Biochemist: This site mixes greasy leucine, methionine and aromatic side chains with polar and charged ones, so a binder has to cover hydrocarbon while accommodating the charges beside it. What are the two proteins?

Structural biologist: The target is a TipAS antibiotic-recognition domain-containing protein from Morganellaceae, possibly just one domain of it, and its partner is a helical minibinder of 65 residues. All structures and binding effects here are inferred by computation, not observed.

Biochemist: The target sequence is: MIKLSQEQVGKFIDAEDEAYITNVRKQIQSEHAELVRDESEQSLHKRLKEAYLDLIDMGFKDEKLIRSYLYLVAFNRNYHASPEIKNMLNAGDNPEQQYRDYLLILDNLMKRKH

The starting binder, which receives the mutations, is: MTTEEAVDAVIDLGYEAKDKGQSAAEISKMLKKYVTDLRKEGKISEESEDEAINVISVLIPRFAQ

A model of the two together, with the target as the first chain:
């Protein structure tokens, strides 16, 4: 059996990842055009791709949480680089669970006030 | 002002603007200005500003509904 090089495997995975990232980007541009209108499609795509690959490396599995995070990245150009967000994701053994808990805390705060 | 107070204010002001019919983009712009002005006036730190801006991002889908 011929094994692909690490670079060739990355390119193969990137093709599937590119289709997903393109789909999410188009959904964001369709649903929230005025929030992302000032950024080129290429710049937005690149930021979403970088964030997506980092989430996969961190072990994110839940597509709903991944999509949710990519929306935040689209809305805030500094989101993925934010020290607060990096600290939150690394605060425990499971970055995906940390992100889920962060959203739950904010959702509960919003429900108490509204 | 504490970080918690700034986050609470962002949430309250955001929903108040939504109830008045402002769009998610209008609300986002207004809230970011509010937070940045607080930092410029010395009322919150840069770290508190960062946290509040991240919260605005979480709120946007709710404002768009």
């Amino acid at each position: 059996m011929i094994k692909l090089s690490q670079e060739q495997v990355g390119k193969f995975i990137d093709a599937e990842d590119e289709a997903y990232i393109t789909n999410v980007r188009k959904q964001i541009q369709s649903e929230h055009a005025e929030l992302v209108r000032d950024e080129s499609e290429q710049s937005l795509h690149k930021r979403l791709k970088e964030a997506y690959l980092d989430l996969i490396d961190m072990g994110f599995k839940d597509e709903k949480l991944i999509r949710s995070y990519l929306y935040l990245v689209a809305f805030n150009r500094n989101y993925h680089a934010s020290p607060e967000i990096k600290n939150m994701l690394n605060a425990g053994d499971n970055p995906e669970q940390q992100y889920r808990d962060y959203l739950l805390i904010l959702d509960n705060l919003m429900k108490r006030k509204h | 002002m504490t970080t918690e107070e700034a986050v609470d204010a962002v949430i309250d002001l955001g929903y108040e603007a939504k109830d008045k019919g402002q769009s998610a983009a209008e609300i986002s712009k207004m809230l970011k200005k509010y937070v940045t002005d607080l930092r410029k006036e010395g009322k919150i730190s840069e770290e508190s500003e960062d946290e509040a801006i991240n919260v605005i991002s979480v709120l946007i889908p709710r404002f768009a509904q």

What happens with leucine in place of Ile53 and tryptophan in place of Ile60, both on helix 3?

Structural biologist: Predicted affinity falls sharply. Ile60 rests against the target's Leu35 and Phe75, while Ile53 only grazes its Asn76. Tryptophan may be too bulky, but the variant has no reliable modelled placement, and either mutation could be responsible.

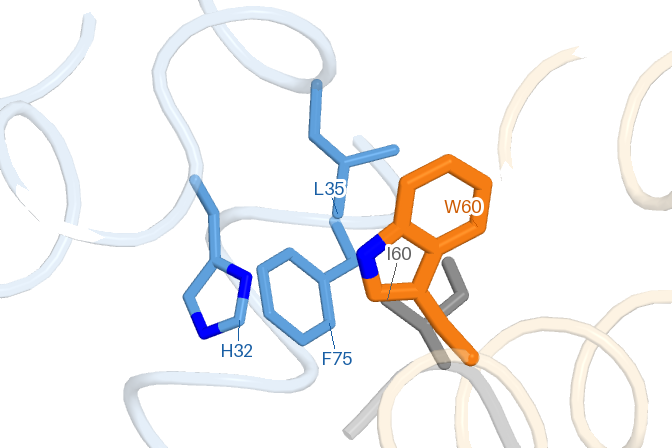
Tryptophan in place of Ile60, with the old side chain gray, the new one orange, and target His32, Leu35 and Phe75 blue. Throughout, dashed lines are the polar contacts of just the one model drawn; the text counts only contacts that most of the models share.

Biochemist: What about leucine in place of Tyr15, on helix 1?

Structural biologist: It is a poorer predicted binder than the start. Tyrosine lies against target His114, whereas leucine meets target Met110 and Lys113. Losing the contact between rings may matter, as may a new approach of binder Glu47 to the similarly charged target Glu84.

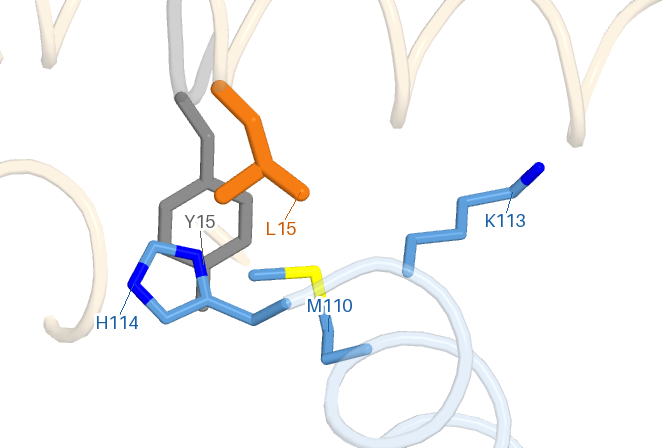
Leucine in place of Tyr15, with target Met110, Lys113 and His114.

Biochemist: And glutamate in place of both Asp12 and Ile53?

Structural biologist: The pair is predicted to be damaging. Asp12 forms a salt bridge with target Lys113, but the longer Glu12 finds no lasting partner despite having the same charge. Glu53 still only brushes target Asn76. The lost bridge is a plausible cause, though not an isolated one.

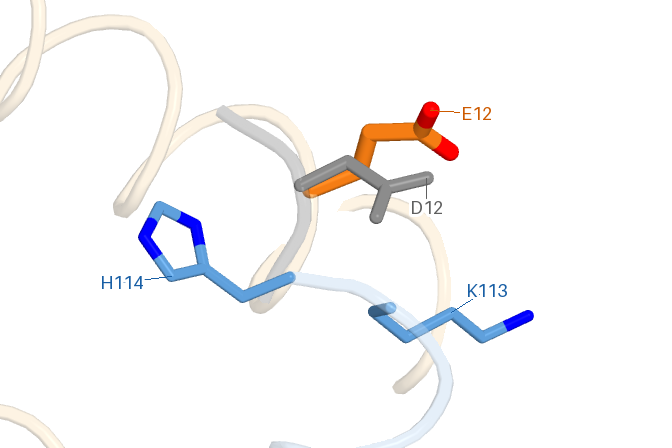
Glutamate in place of Asp12, with target Lys113 and His114.

Biochemist: How about glutamine in place of Ile11, with tryptophan in place of Arg62?

Structural biologist: That design is predicted to bind far more weakly. Ile11 nestles against target Leu109, Met110 and Lys113, and Arg62 pairs with target Asp107. The variant cannot be placed with confidence, perhaps because it gives up both a hydrophobic anchor and a charge pair.

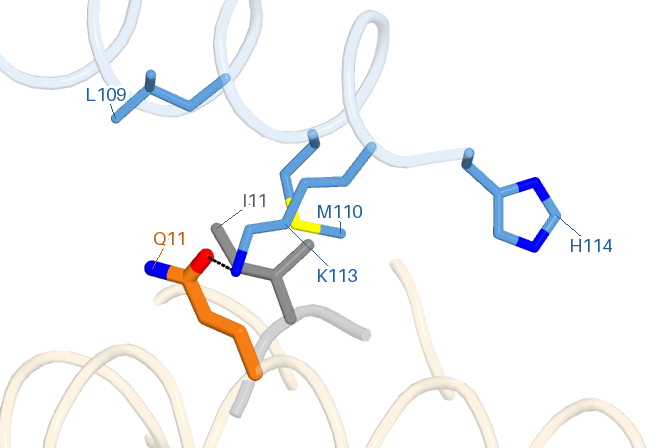
Glutamine in place of Ile11, with target Leu109, Met110 and Lys113.

Biochemist: What does alanine in place of Tyr15 do?

Structural biologist: Predicted affinity falls. A methyl group appears too short to reach target His114 and makes no steady contact. Binder Asp8 also stops touching target Lys113.

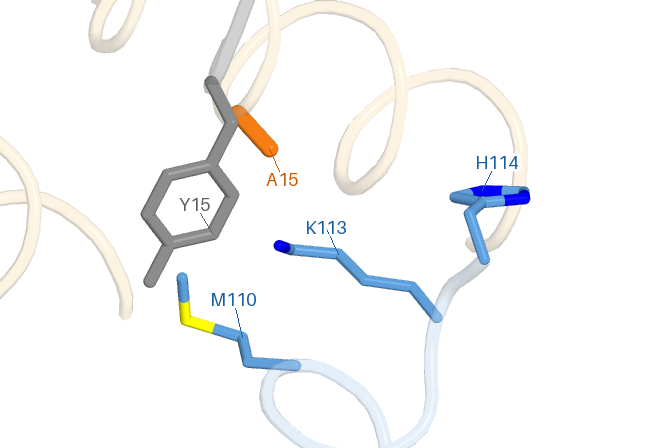
Alanine in place of Tyr15, with target Met110, Lys113 and His114.

Biochemist: The next round has histidine in place of Asp50 and tryptophan in place of Val58. How does it fare?

Structural biologist: It is a poorer predicted binder, so the start remains the running best. Position 50 switches its hydrogen bond from target Ser82 to Glu84. Position 58 keeps target Leu106 but trades Leu72 and Leu103 for Asp107 and Met110. Binder Leu59 and Ile60 lose target Met110 and Phe75 respectively, suggesting that helix 3 sits less snugly.

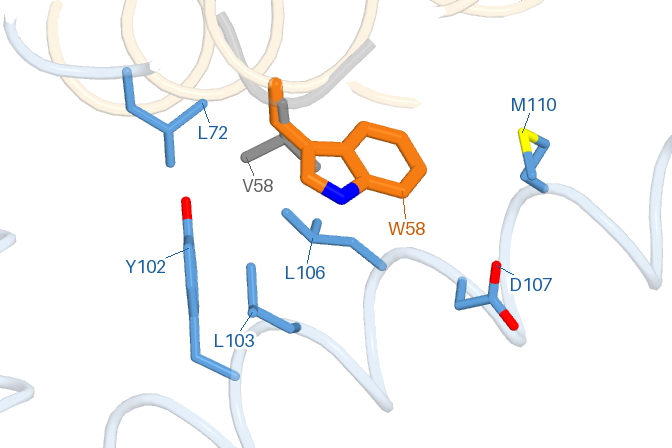
Tryptophan in place of Val58, with target Leu72, Leu103, Leu106, Asp107 and Met110.

Biochemist: And valine in place of Glu51, with alanine in place of Ser57?

Structural biologist: Predicted affinity rises greatly, and both mutations enter the running best. Glu51 holds a negative charge near target Glu84, and valine keeps the contact without that repulsion. Alanine touches target Leu72 as serine does, but presumably suits a greasy neighbor better. Binder Val58 also gains target Met110. Neither mutation can take the credit alone.

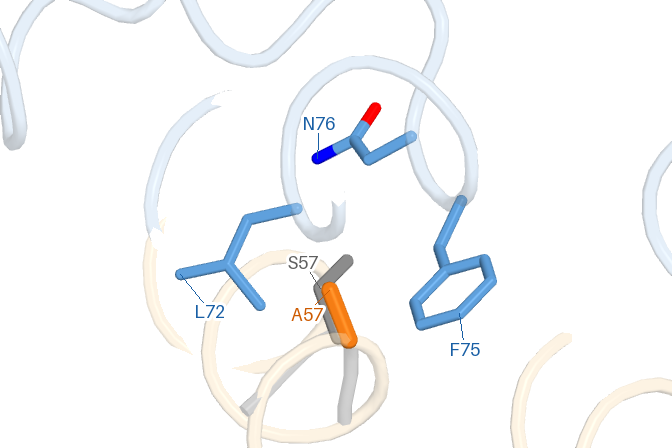
Alanine in place of Ser57, with target Leu72, Phe75 and Asn76.

Biochemist: On that background, what about phenylalanine in place of Leu59 and glutamate in place of Arg62?

Structural biologist: They are predicted to be severely damaging, and no dependable complex emerges. Both original residues touch target Met110, and Arg62 forms a salt bridge with target Asp107. Glutamate would set acid against acid, which may mask whatever phenylalanine does.

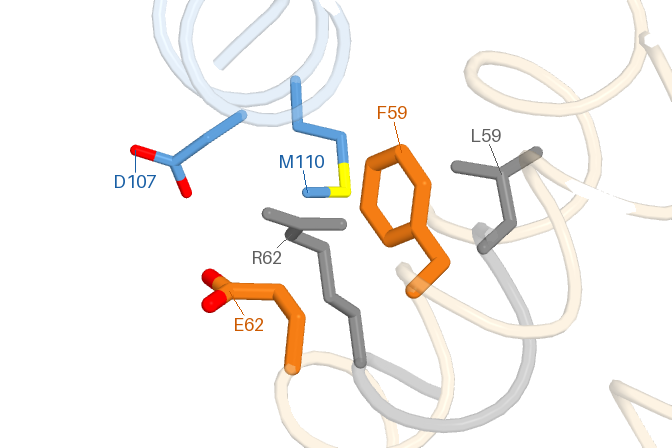
Phenylalanine in place of Leu59 and glutamate in place of Arg62, with target Asp107 and Met110.

Biochemist: What follows from isoleucine in place of Asp19 and tyrosine in place of Asp50?

Structural biologist: Predicted affinity falls steeply. Asp19 hardly reaches target His114, but Asp50 hydrogen-bonds to target Ser82 and the backbone of Glu84. A large ring might disrupt those bonds, though the variant's placement is too uncertain to tell.

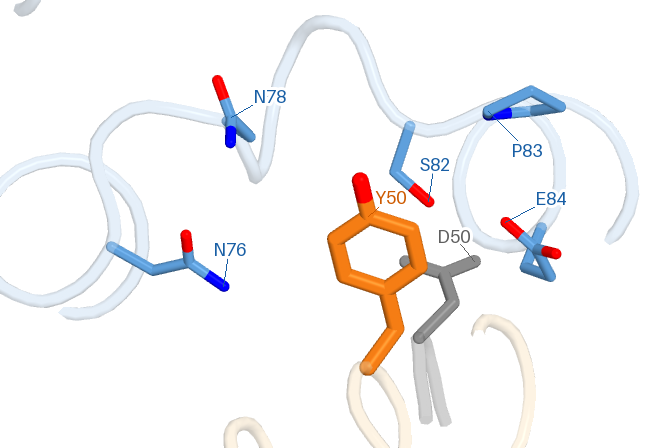
Tyrosine in place of Asp50, with target Ser82, Pro83 and Glu84.

Biochemist: And isoleucine in place of Ala64, near the end of helix 3?

Structural biologist: It is predicted to bind more weakly. Alanine skims target His32 and isoleucine makes fuller contact with it, so the contacts do not explain the loss.

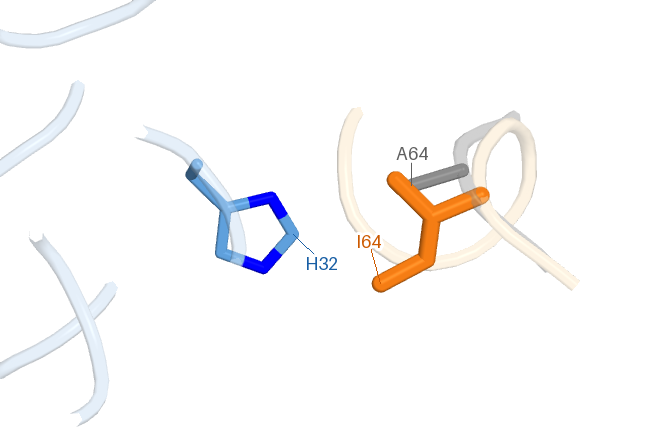
Isoleucine in place of Ala64, with target His32.

Biochemist: What about glutamate in place of both Asp12 and Arg62?

Structural biologist: That is a much poorer predicted binder, with no trustworthy bound arrangement. The original residues form salt bridges with target Lys113 and Asp107 respectively, and both links are probably compromised.

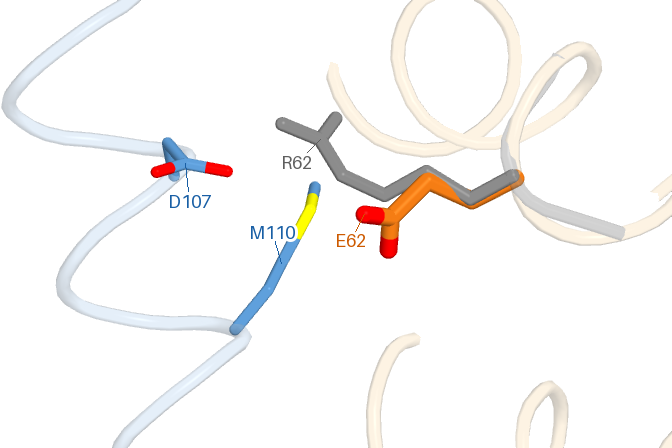
Glutamate in place of Arg62, with the variant laid onto the earlier design's pose beside target Asp107 and Met110.

Biochemist: How does threonine in place of Tyr15 fare?

Structural biologist: Predicted affinity falls a long way. In the running best, tyrosine spans target Met110 and His114, while threonine keeps only His114. Binder Ala25 also loses target Leu35, and binder Val58 loses target Met110. Taken with leucine and alanine, this suggests that the position needs the ring's reach.

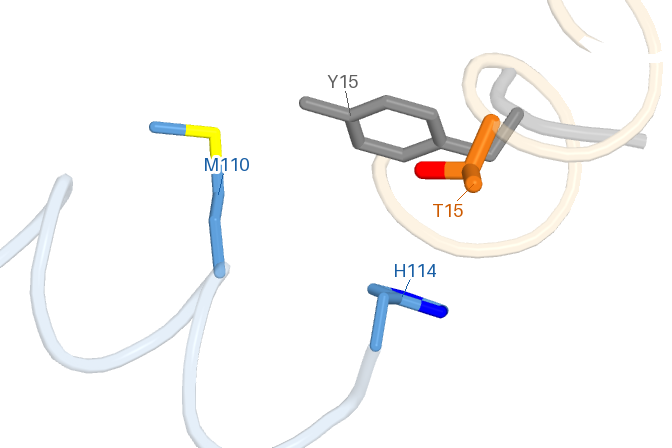
Threonine in place of Tyr15, with target Met110 and His114.

Biochemist: And glutamate in place of Arg62 by itself?

Structural biologist: It is predicted to be severely damaging, again leaving the binder without a convincing placement. The likely reason is that attraction to target Asp107 becomes repulsion. This mutation alone could account for both paired rounds that contain it.

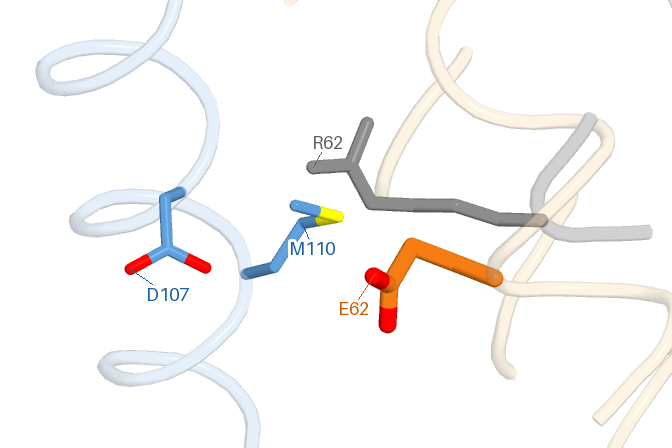
Glutamate in place of Arg62, with target Asp107 and Met110.

Biochemist: What does tyrosine in place of Pro61 do?

Structural biologist: The design is predicted to bind more tightly and becomes the running best. Proline touches only target Phe75, whereas tyrosine also reaches target Ser68, Tyr71 and Leu72, and binder Val58 picks up target Tyr102. The ring probably covers this largely hydrophobic patch better, and replacing proline may also steady helix 3.

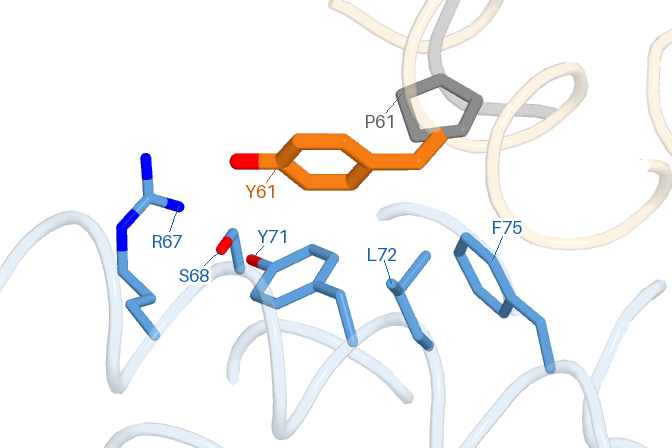
Tyrosine in place of Pro61, with target Ser68, Tyr71, Leu72 and Phe75.

Biochemist: Then what about lysine in place of Asn54 and leucine in place of Tyr61?

Structural biologist: Predicted affinity falls heavily. Asn54 hydrogen-bonds to target Asn76, Ser82 and Glu84. Lysine stays against target Tyr79 and Ile85 but makes none of those bonds. Leucine retains the tyrosine's partners, so I suspect the loss of the amide, which can both donate and accept hydrogen bonds, although the round does not separate the mutations.

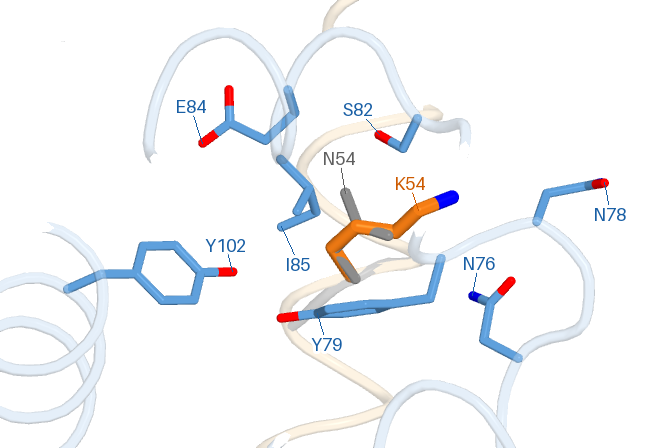
Lysine in place of Asn54, with target Asn76, Tyr79, Ser82, Glu84 and Ile85.

Biochemist: And lysine in place of Ser28, on helix 2?

Structural biologist: It is predicted to be tolerated, with no clear gain, and is not kept. Serine scarcely meets target Leu35, while lysine lies against it and hydrogen-bonds to the backbone of target Phe75. Binder Lys32 loses its own bond to that backbone, so the changes may cancel.

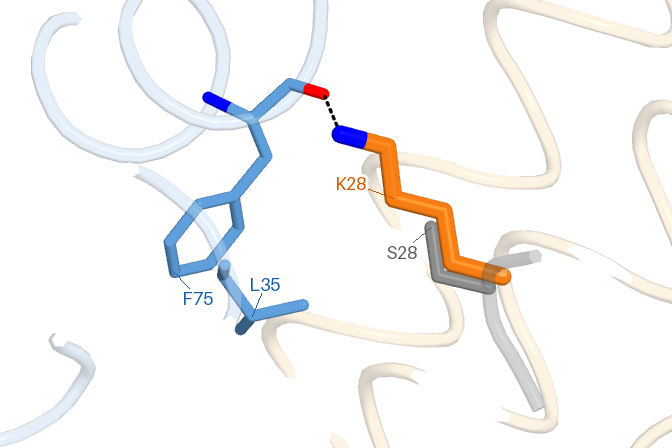
Lysine in place of Ser28, with target Leu35 and Phe75.

Biochemist: What about lysine in place of Arg62?

Structural biologist: Predicted affinity is essentially unchanged, and arginine stays. Lysine preserves both the salt bridge to target Asp107 and the contact with target Met110. A positive charge on a long side chain seems to be what counts.

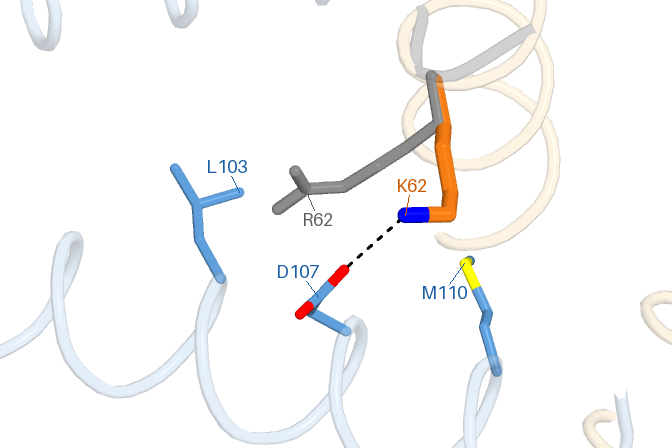
Lysine in place of Arg62, with target Leu103, Asp107 and Met110.

Biochemist: How about methionine in place of Ile53, with isoleucine in place of Ala64?

Structural biologist: The pair is predicted to be advantageous and joins the running best. Position 53 still only grazes target Asn76, but position 64 goes from skimming target His32 to resting against His32, Tyr71 and Phe75. Ile64 alone lowers predicted affinity in the earlier background, so Tyr61 or Met53 may help it fit, or methionine may contribute independently.

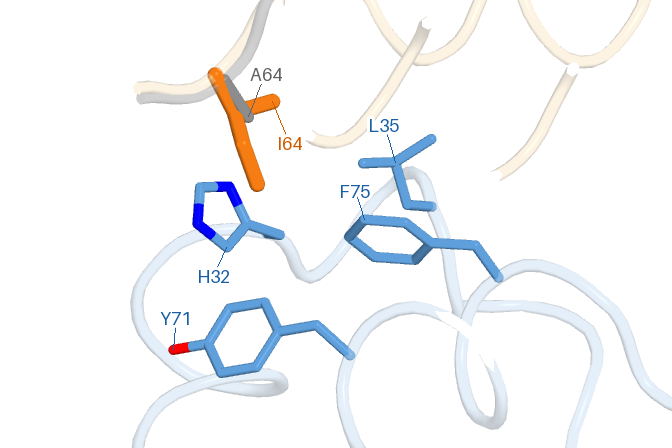
Isoleucine in place of Ala64, with target His32, Tyr71 and Phe75.

Biochemist: And tryptophan in place of Val58 on its own?

Structural biologist: It is predicted to be tolerated but no better, so valine stays. Tryptophan keeps target Leu72 and Leu106, loses Met110, and gains Leu103 and a hydrogen bond to Asp107. The cost of fitting its bulk may offset the new contacts.

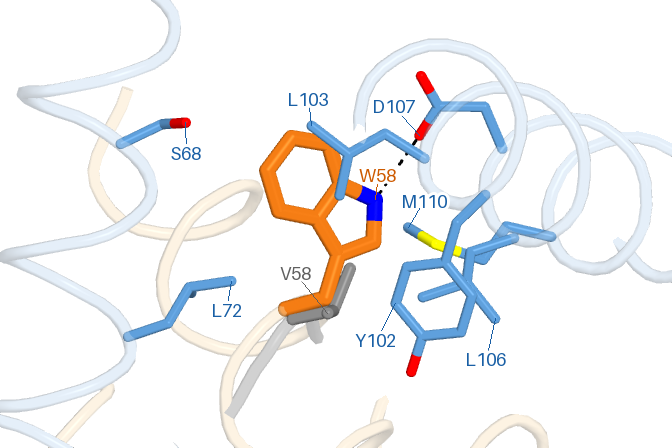
Tryptophan in place of Val58, with target Leu72, Leu103, Leu106 and Asp107.

Biochemist: Which design ranks highest overall?

Structural biologist: The one carrying Val51, Met53, Ala57, Tyr61 and Ile64. It is a far better predicted binder than the start, with a confidently modelled interface.

Its sequence is: MTTEEAVDAVIDLGYEAKDKGQSAAEISKMLKKYVTDLRKEGKISEESEDVAMNVIAVLIYRFIQ

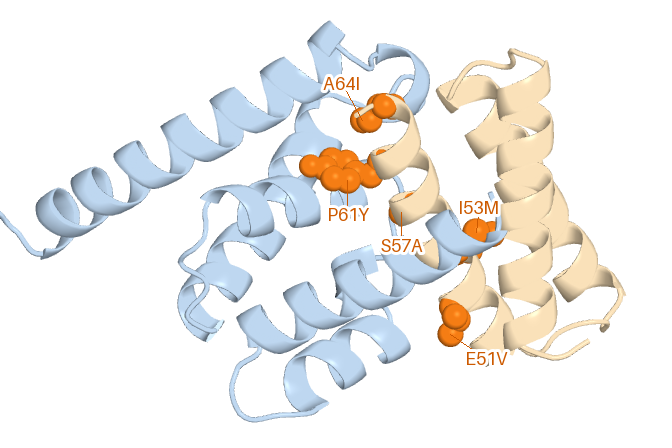
The whole final complex, with the target pale blue, the binder pale orange, and side chains that differ from the start as orange spheres.

Biochemist: So what does this target want from a binder?

Structural biologist: The predictions favor a largely hydrophobic face on helix 3. Binder Ala57, Val58, Leu59, Ile60 and an aromatic Tyr61 cover the target surface around Leu72, Phe75, Leu106 and Met110, with Ile64 favored only in a design that also has Met53 and Tyr61. On helix 1, they favor a greasy Ile11 and the large ring of Tyr15.

Around that face, they favor matched polar groups: a positive residue at 62 for target Asp107, a short acid at 12 for target Lys113, compact hydrogen-bonding side chains at 50 and 54 near target Ser82, and probably an uncharged residue at 51 beside target Glu84. They weigh most clearly against an acid at 62 and smaller side chains at 15. With less certainty, because those mutations come in pairs, they also disfavor a polar residue at 11, rings at 50, lysine at 54 and tryptophan at 60.